# Editing a minibinder against an HTH marR-type domain-containing protein

The target was an HTH marR-type domain-containing protein from Alphaproteobacteria.

Target sequence: MHQQLISVNDAAAPDQMSDDAGSRPMDRTSPEPLALERFLPYRLNVLASTVSNALARIYAERFGITIPQWRIVATLGQFETRTARDIAAHAVMHKSTVSRAVAALAERGIVERRPNAQDMREELLALTDEGRAIYEAVAPEALAFERAVVSGLTEGERETFFRLIDTLDARMRSLVPDLDVADAAANASEASR

Starting binder sequence: QRFRRFLTPREMFAIQENIYQRLFIFLQRNRNASPEDLEDFFDELISELEEEYGEDQVIFLFF

Backbone model:
């Protein structure tokens, strides 16, 4: 098992200019190997996917809905009605993923479309009675699962963990003020940034 | 198809690098790509990945 970090460095510098000074002062700052298991974006992605996949067992076997579909159901359970654009921003999903998941949920009678008096070009989405029943069956179990996941933490540790997440979120907004379109809509509500 | 639902961390990383390479090539070939052109690119890419890996795993390749 090996990482070709040296070859990655070579690929990053195909001879734009730096060659002809001849003798290379060897780059003493050769990068430390990127260890994925210690790399924050990788660690967060693995934890999020692991937790979400385990949570999905609560609703996938019983109701045949996927993780993106559950995010839509959960969002509509929380907010009564939302446009697909609002759902994409709240649940942090690409518009195309939301569109396909909404279509699948609507085909099954879990979500319905309603007229939007404030903008007739964008429909509002809402849970049907069946969708509401699914939400009400799953939500308590999802909360119980969350309690089980964090049960190894003290109350103070849990509070600190969520505060650190908020800190990193704020830091990312400061470092990358122009994210994609979905994040730009979410950031627009934060005025004082 | 849900026989193997989880991508390993290495599989996820490799797929993400492939996505970056595809985007780079697309942008080189489409220097004047509009936001709609980019959206179409990602919609097609995401659909392809969902067919291959299932939407449960693909959601973590982008967020």
């Amino acid at each position: 098992m090996h990482q070709q970090l040296i070859s990655v460095n070579d690929a990053a510098a195909p001879d734009q200019m730096s060659d002809d000074a001849g003798s290379r002062p060897m780059d003493r700052t050769s990068p430390e190997p990127l260890a994925l298991e210690r790399f924050l974006p990788y660690r967060l992605n693995v934890l999020a996917s692991t937790v979400s996949n385990a949570l999905a067992r609560i609703y996938a076997e019983r109701f045949g809905i996927t993780i993106p579909q559950w995010r839509i159901v959960a969002t509509l359970g929380q907010f009564e009605t939302r446009t697909a654009r609002d759902i994409a921003a709240h649940a942090v999903m690409h518009k195309s993923t939301v569109s396909r998941a909404v279509a699948a949920l609507a085909e099954r009678g879990i979500v319905e479309r309603r007229p939007n008096a404030q903008d007739m070009r964008e429909e509002l989405l809402a849970l049907t009675d069946e969708g509401r029943a699914i939400y009400e069956a799953v939500a308590p179990e999802a909360l119980a699962f969350e309690r089980a996941v964090v049960s190894g933490l003290t109350e103070g540790e849990r509070e600190t963990f969520f505060r650190l997440i908020d800190t990193l979120d704020a830091r990312m907004r400061s470092l990358v003020p122009d994210l994609d379109v979905a994040d730009a809509a979410a950031n627009a509500s934060e005025a004082s940034r | 198809q849900r026989f193997r639902r989880f991508l390993t961390p290495r599989e996820m990383f490799a797929i993400q690098e492939n996505i970056y390479q595809r985007l780079f090539i697309f942008l080189q070939r489409n220097r004047n790509a509009s936001p709609e052109d980019l959206e179409d690119f990602f919609d097609e890419l995401i659909s392809e990945l969902e067919e291959e890996y299932g939407e449960d795993q693909v959601i973590f390749l982008f967020f």

All structures and binding outcomes here were computed, and none was measured.

## Q16L and E39P

Q16L with E39P made a poorer predicted binder than the start, which remained the working design. Binder Glu39, in helix 2, had formed a salt bridge with target Lys95, while Gln16 in helix 1 had grazed target Asn45. The mutant could not be placed reliably. Proline removed a charge and may have distorted the helix.

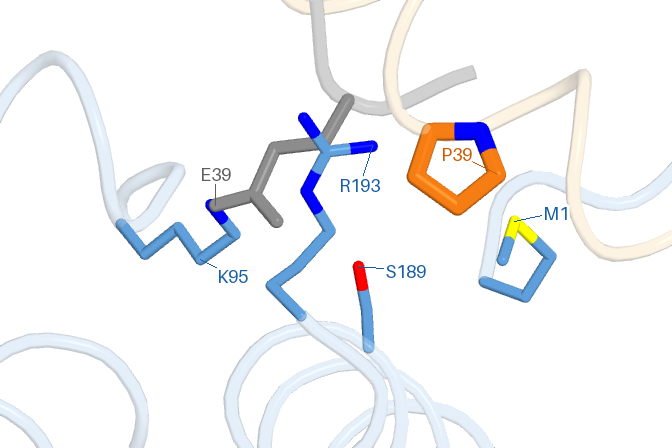
E39P near target Lys95, with the old side chain gray, the new one orange and target residues blue. Throughout, dashed lines are the polar contacts of just the one model drawn; the text counts only contacts that most of the models share.

## E39D, E55L and F62Y

Computed binding went down with E39D, E55L and F62Y, and no dependable pose emerged. Binder Glu55, in helix 3, had hydrogen-bonded to target Thr66, and binder Phe62 had rested against target His94. Aspartate kept the charge and tyrosine the ring, so leucine, whose side chain cannot hydrogen-bond, seemed the likeliest cause.

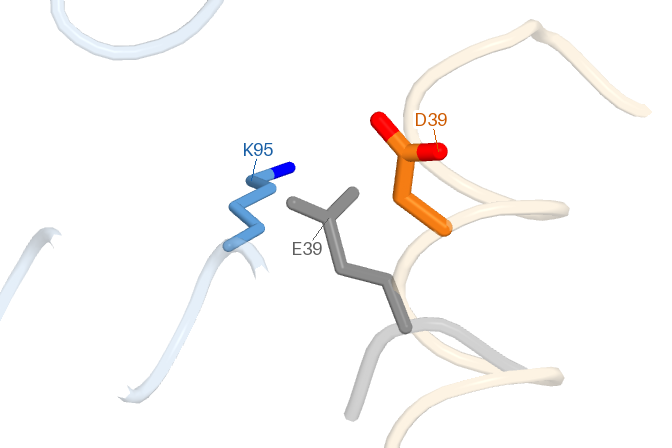
E39D beside target Lys95.

## S47K, E50Y and I59E

Together, S47K, E50Y and I59E were predicted to be harmful, leaving the binding mode uncertain. Binder Glu50 had paired with target Arg100, which Ser47 brushed, so removing the acid and adding lysine may have turned attraction into repulsion. I59E also put a charge where binder Ile59 had nestled against target Pro68, Arg71 and Met93.

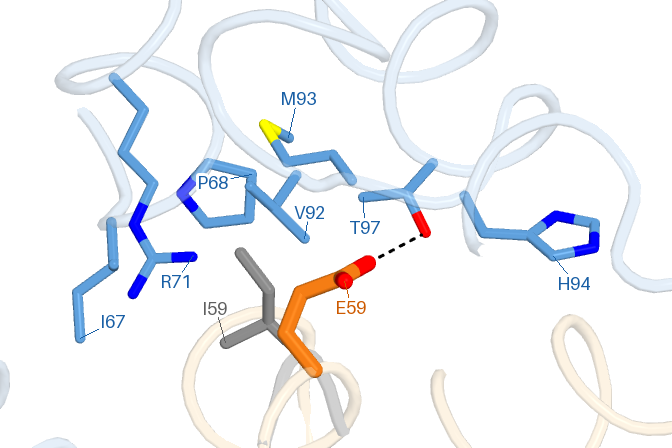
I59E among target Ile67, Pro68, Arg71 and Met93.

## M12L, D56N and I59P

The mutant carrying M12L, D56N and I59P was a predicted loss, with no trustworthy placement. Binder Asp56 had hydrogen-bonded to the backbone of target Ile67, whereas Met12 had only skimmed the target. Neutral asparagine may have accepted that bond less well, and proline at 59 could have disrupted binder helix 3.

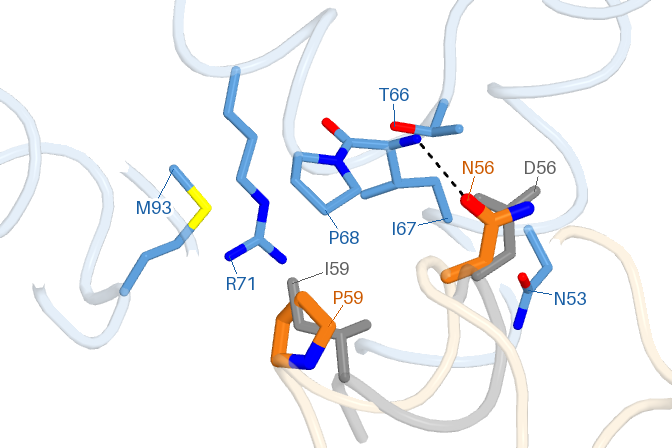
D56N and I59P with target Thr66, Ile67, Pro68 and Met93.

## D43L, I46N and F60H

With D43L, I46N and F60H, the modelled interface deteriorated and its geometry became unclear. Binder Asp43 had bonded to target Ser96 and Arg100, Ile46 had leaned on target His94, and Phe60 had covered target Ala48, Ser49, Ser52 and Ile67. Replacing two hydrophobic side chains with polar ones plausibly loosened the packing.

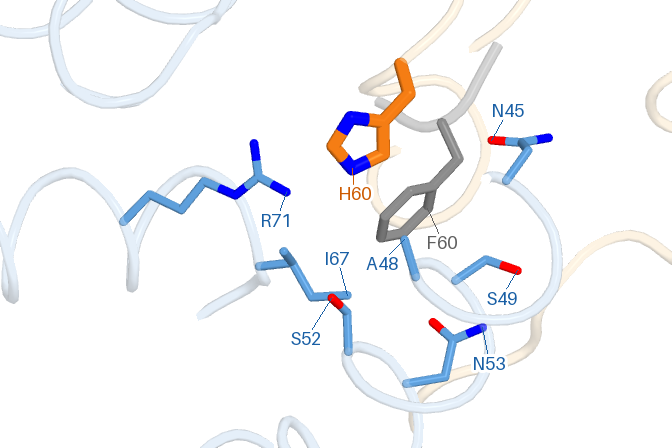
F60H laid onto the earlier pose, near target Ala48, Ser49, Ser52 and Ile67.

## D56I and F62D

D56I and F62D lowered computed binding, and the new contacts could not be established. Isoleucine had no side-chain oxygen to continue binder Asp56's bond to the target backbone. In the binder's terminal loop, aspartate replaced the ring that had met target His94. Either change could have been responsible.

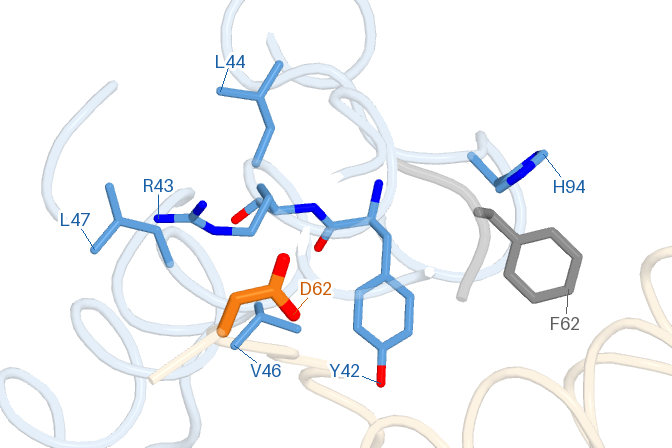
F62D superimposed on the earlier pose, with target Tyr42, Arg43 and His94.

## M12S and E55T

Combining M12S and E55T gave a poorer predicted binder without a settled pose. Binder Met12 had only brushed target Asn45 and Ser49, but Glu55 had lain against target Thr66 and Pro68. Threonine, though polar, may have been too short to preserve that packing and the hydrogen bond to Thr66.

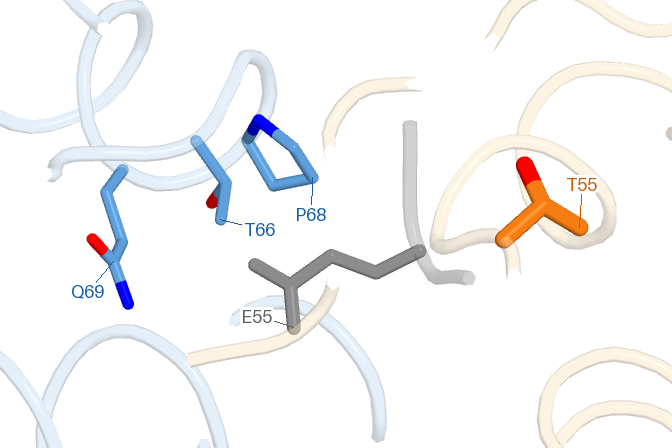
E55T laid onto the earlier pose, beside target Thr66, Pro68 and Gln69.

## Q57D and F63W

Q57D plus F63W was predicted to be harmless but brought no clear gain, so the start stayed the working design. In a shifted pose, binder Trp63 lay against target Phe39, Pro41, Tyr42 and Asn45, whereas Phe63 had met target Val92. The binder lost Gln57's hydrogen bond to target Asn53 and Asp43's salt bridge to target Arg100. The broader aromatic contact may have offset those losses.

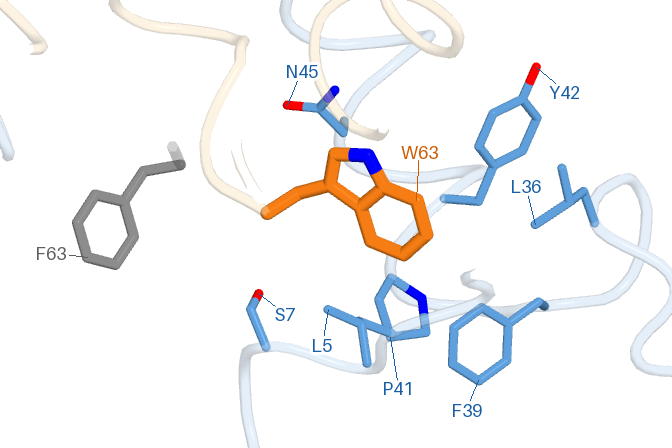
F63W near target Phe39, Pro41, Tyr42 and Asn45, with the old binder laid onto the new pose.

## F6P and Q16N

Computed binding went up with F6P and Q16N, and this mutant became the working design. Pro6 kept the binder loop's contact with target Asn53, while Asn16 had no lasting partner. The binder shifted, bringing its Phe3 onto target Gly64, Ile65 and Thr66, although its Asp43 lost packing with target Ser96 and the bridge to Arg100. Proline may have stiffened the loop in a shape that presented Phe3.

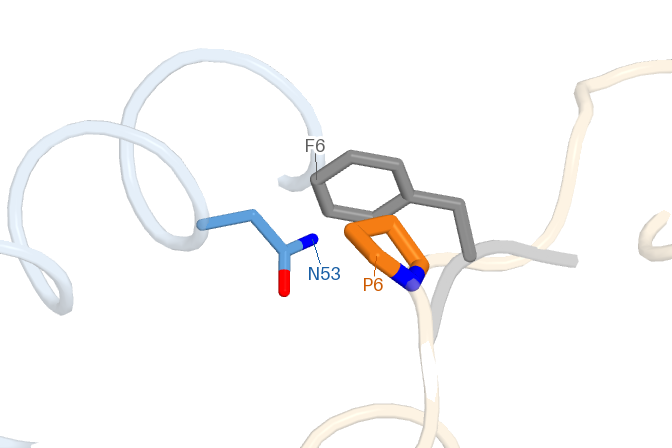
F6P beside target Asn53.

## Q57T, I59Y and F63L

Q57T, I59Y and F63L brought a large predicted loss and no credible pose. In the working design, Gln57 had bonded to target Asn53, Ile59 had touched target Ile67, and Phe63 had rested on target Tyr42 and Asn45. An earlier mutant had tolerated losing the Asn53 bond, so crowding by tyrosine or removal of the terminal ring seemed likelier explanations.

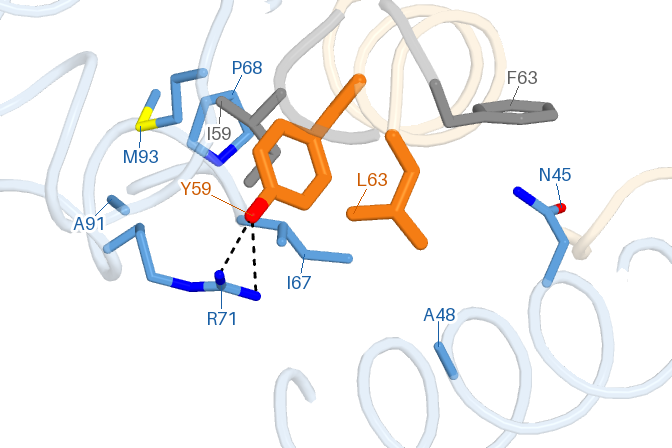
I59Y and F63L with target Asn45, Ile67, Pro68 and Met93.

## E50K and Q57R

The E50K and Q57R mutant was a far poorer predicted binder, and its position was unresolved. Binder Glu50 had made a hydrogen bond to target Thr97 and a salt bridge to target Arg100, which lysine would be expected to repel. Arginine at 57 also added bulk and charge near target Asn53.

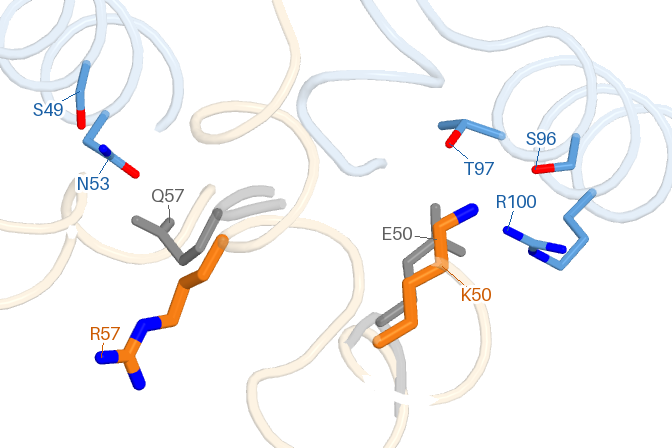
E50K and Q57R laid onto the earlier pose, with target Asn53, Thr97 and Arg100.

## E17R and E39D

E17R and E39D left computed binding about level and were not kept. Binder position 17 had no persistent target contact with either charge. Binder Asp39 retained the packing and salt bridge with target Lys95, suggesting that either acid could reach this flexible lysine.

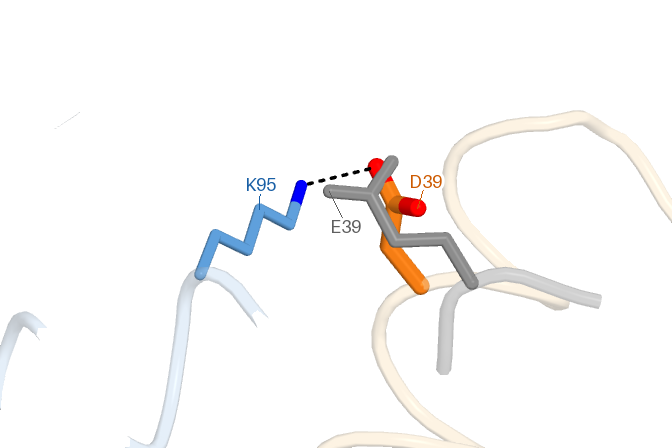
E39D next to target Lys95.

## S47I and I59L

Together, S47I and I59L were predicted to be helpful, and both entered the working design. Binder Ile59 had met target Ile67, but in an adjusted pose Leu59 reached Pro68 and Met93 as well. Binder Ile47, like the serine before it, only grazed target Arg100. Leucine branches farther from the backbone than isoleucine and probably fitted the hydrophobic patch more closely, though its effect was not isolated.

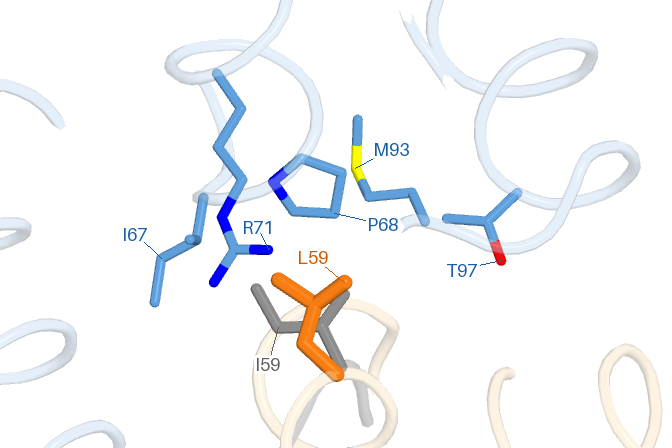
I59L among target Ile67, Pro68, Arg71 and Met93.

## E55A and L59Q

After E55A and L59Q, the modelled interface deteriorated. The pose moved, and binder Ala55 merely brushed target Pro68, without glutamate's hydrogen bond to Thr66. Binder Gln59 made only glancing contacts in place of leucine's packing against target Ile67, Pro68 and Met93. Shortening one side chain and making the other polar apparently loosened helix 3.

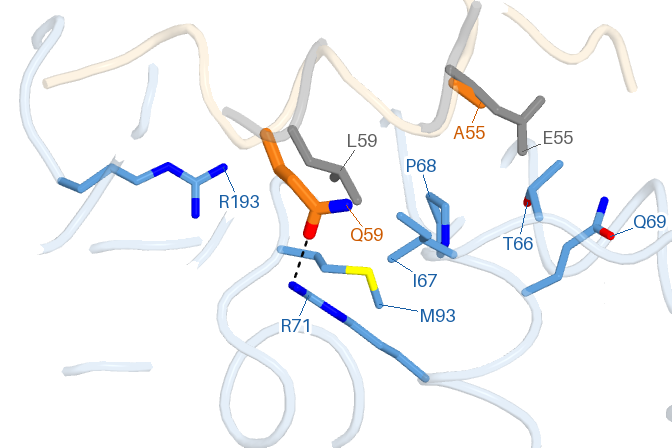
L59Q and E55A with target Thr66, Ile67, Pro68 and Met93.

## F42M and D43S

The mutant carrying F42M and D43S was a predicted gain and became the working design. Binder Met42 lightly touched target His94, where Phe42 had lacked a regular partner, and Ser43 skimmed target His94 and Ser96. These faint contacts explained little. The benefit may have come from the accompanying shift, which seated binder Pro9 on target Tyr42 and binder Leu59 on target Arg71.

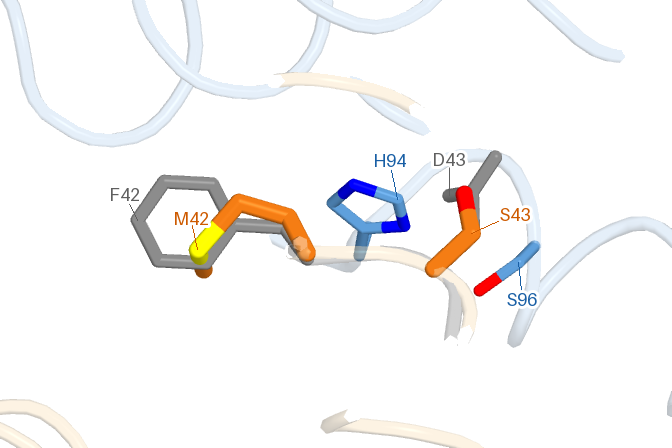
D43S and F42M near target His94 and Ser96, with the old binder laid onto the new pose.

## N16S, E39V and D56W

Computed binding fell sharply with N16S, E39V and D56W, and no reliable pose remained. Binder Asn16 and Glu39 had made little or no target contact in the working design. Binder Asp56, however, had sat against target Thr66 and Ile67 and bonded to the latter's backbone. Tryptophan could not accept that bond and was probably too bulky there.

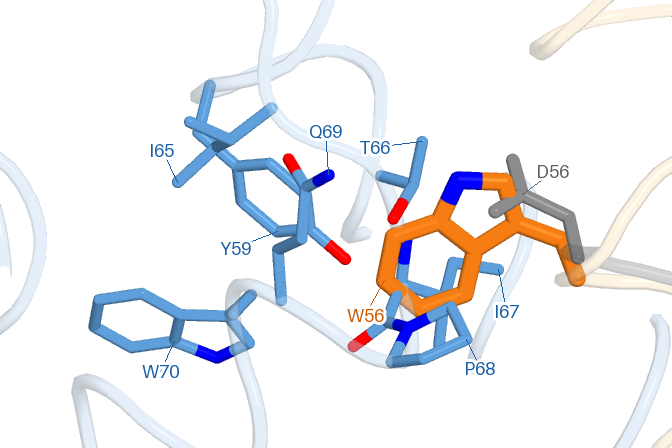
D56W superimposed on the earlier pose, near target Ile65, Thr66, Ile67 and Pro68.

## P9G, Y20K and E51D

With P9G, Y20K and E51D, the modelled interface improved, and all three were kept. Binder Asp51 formed a salt bridge with target Arg100 that Glu51 had not made. Binder Gly9 gave up most of proline's contact with target Tyr42 and Val46, and position 20 still lacked a steady partner. As the pose shifted, binder Arg10 gained a backbone hydrogen bond with target Tyr42, and binder Ser43 bonded to target Ser96. These polar contacts may have outweighed the lost packing.

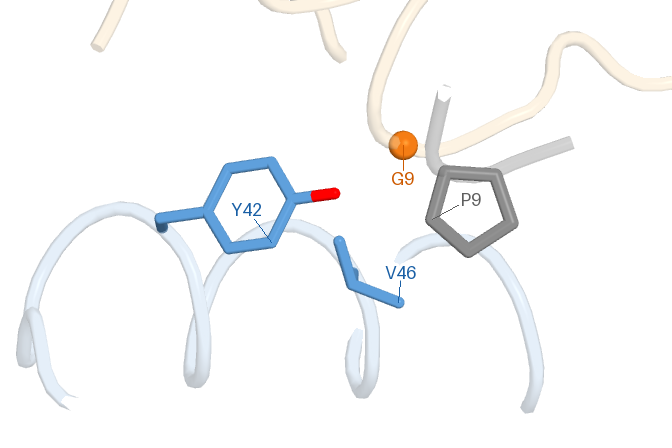
P9G beside target Tyr42 and Val46.

## The final design and what the target favored

The best design combined F6P, P9G, Q16N, Y20K, F42M, D43S, S47I, E51D and I59L. It was a far better predicted binder than the start, with a confidently modelled interface.

Final binder sequence: QRFRRPLTGREMFAINENIKQRLFIFLQRNRNASPEDLEDFMSELIIELEDEYGEDQVLFLFF

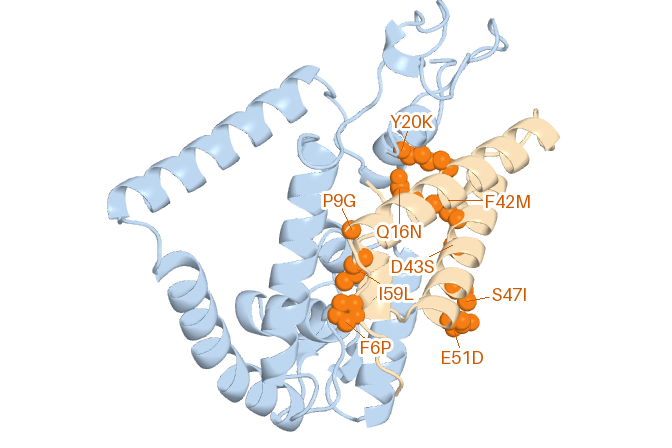
The final complex, with the target pale blue, the binder pale orange and side chains that differ from the start as orange spheres.

Because edits always came in groups, preferences at single positions remained inferences. The predictions favored a binder anchored through helix 3, with Glu55 bonding to target Thr66 and Asp56 to the backbone of target Ile67. Position 59 suited a medium aliphatic side chain, such as leucine, against target Ile67, Pro68, Arg71 and Met93. The aromatic rings of binder Phe60 and Phe63 covered the target's helical stretch from Pro41 to Ser52.

On binder helix 2, the models favored acids at 50 and 51 facing target Arg100, and either acid at 39 facing target Lys95. A small polar serine sufficed at 43. Nearer the binder's N terminus, Phe3, Pro6, Met12 and Phe13 supplied further nonpolar packing.

The predictions disfavored mutants that replaced binder Glu55 or Asp56, put polar, aromatic or proline side chains at 59, removed the acid at 39, or brought lysine near target Arg100.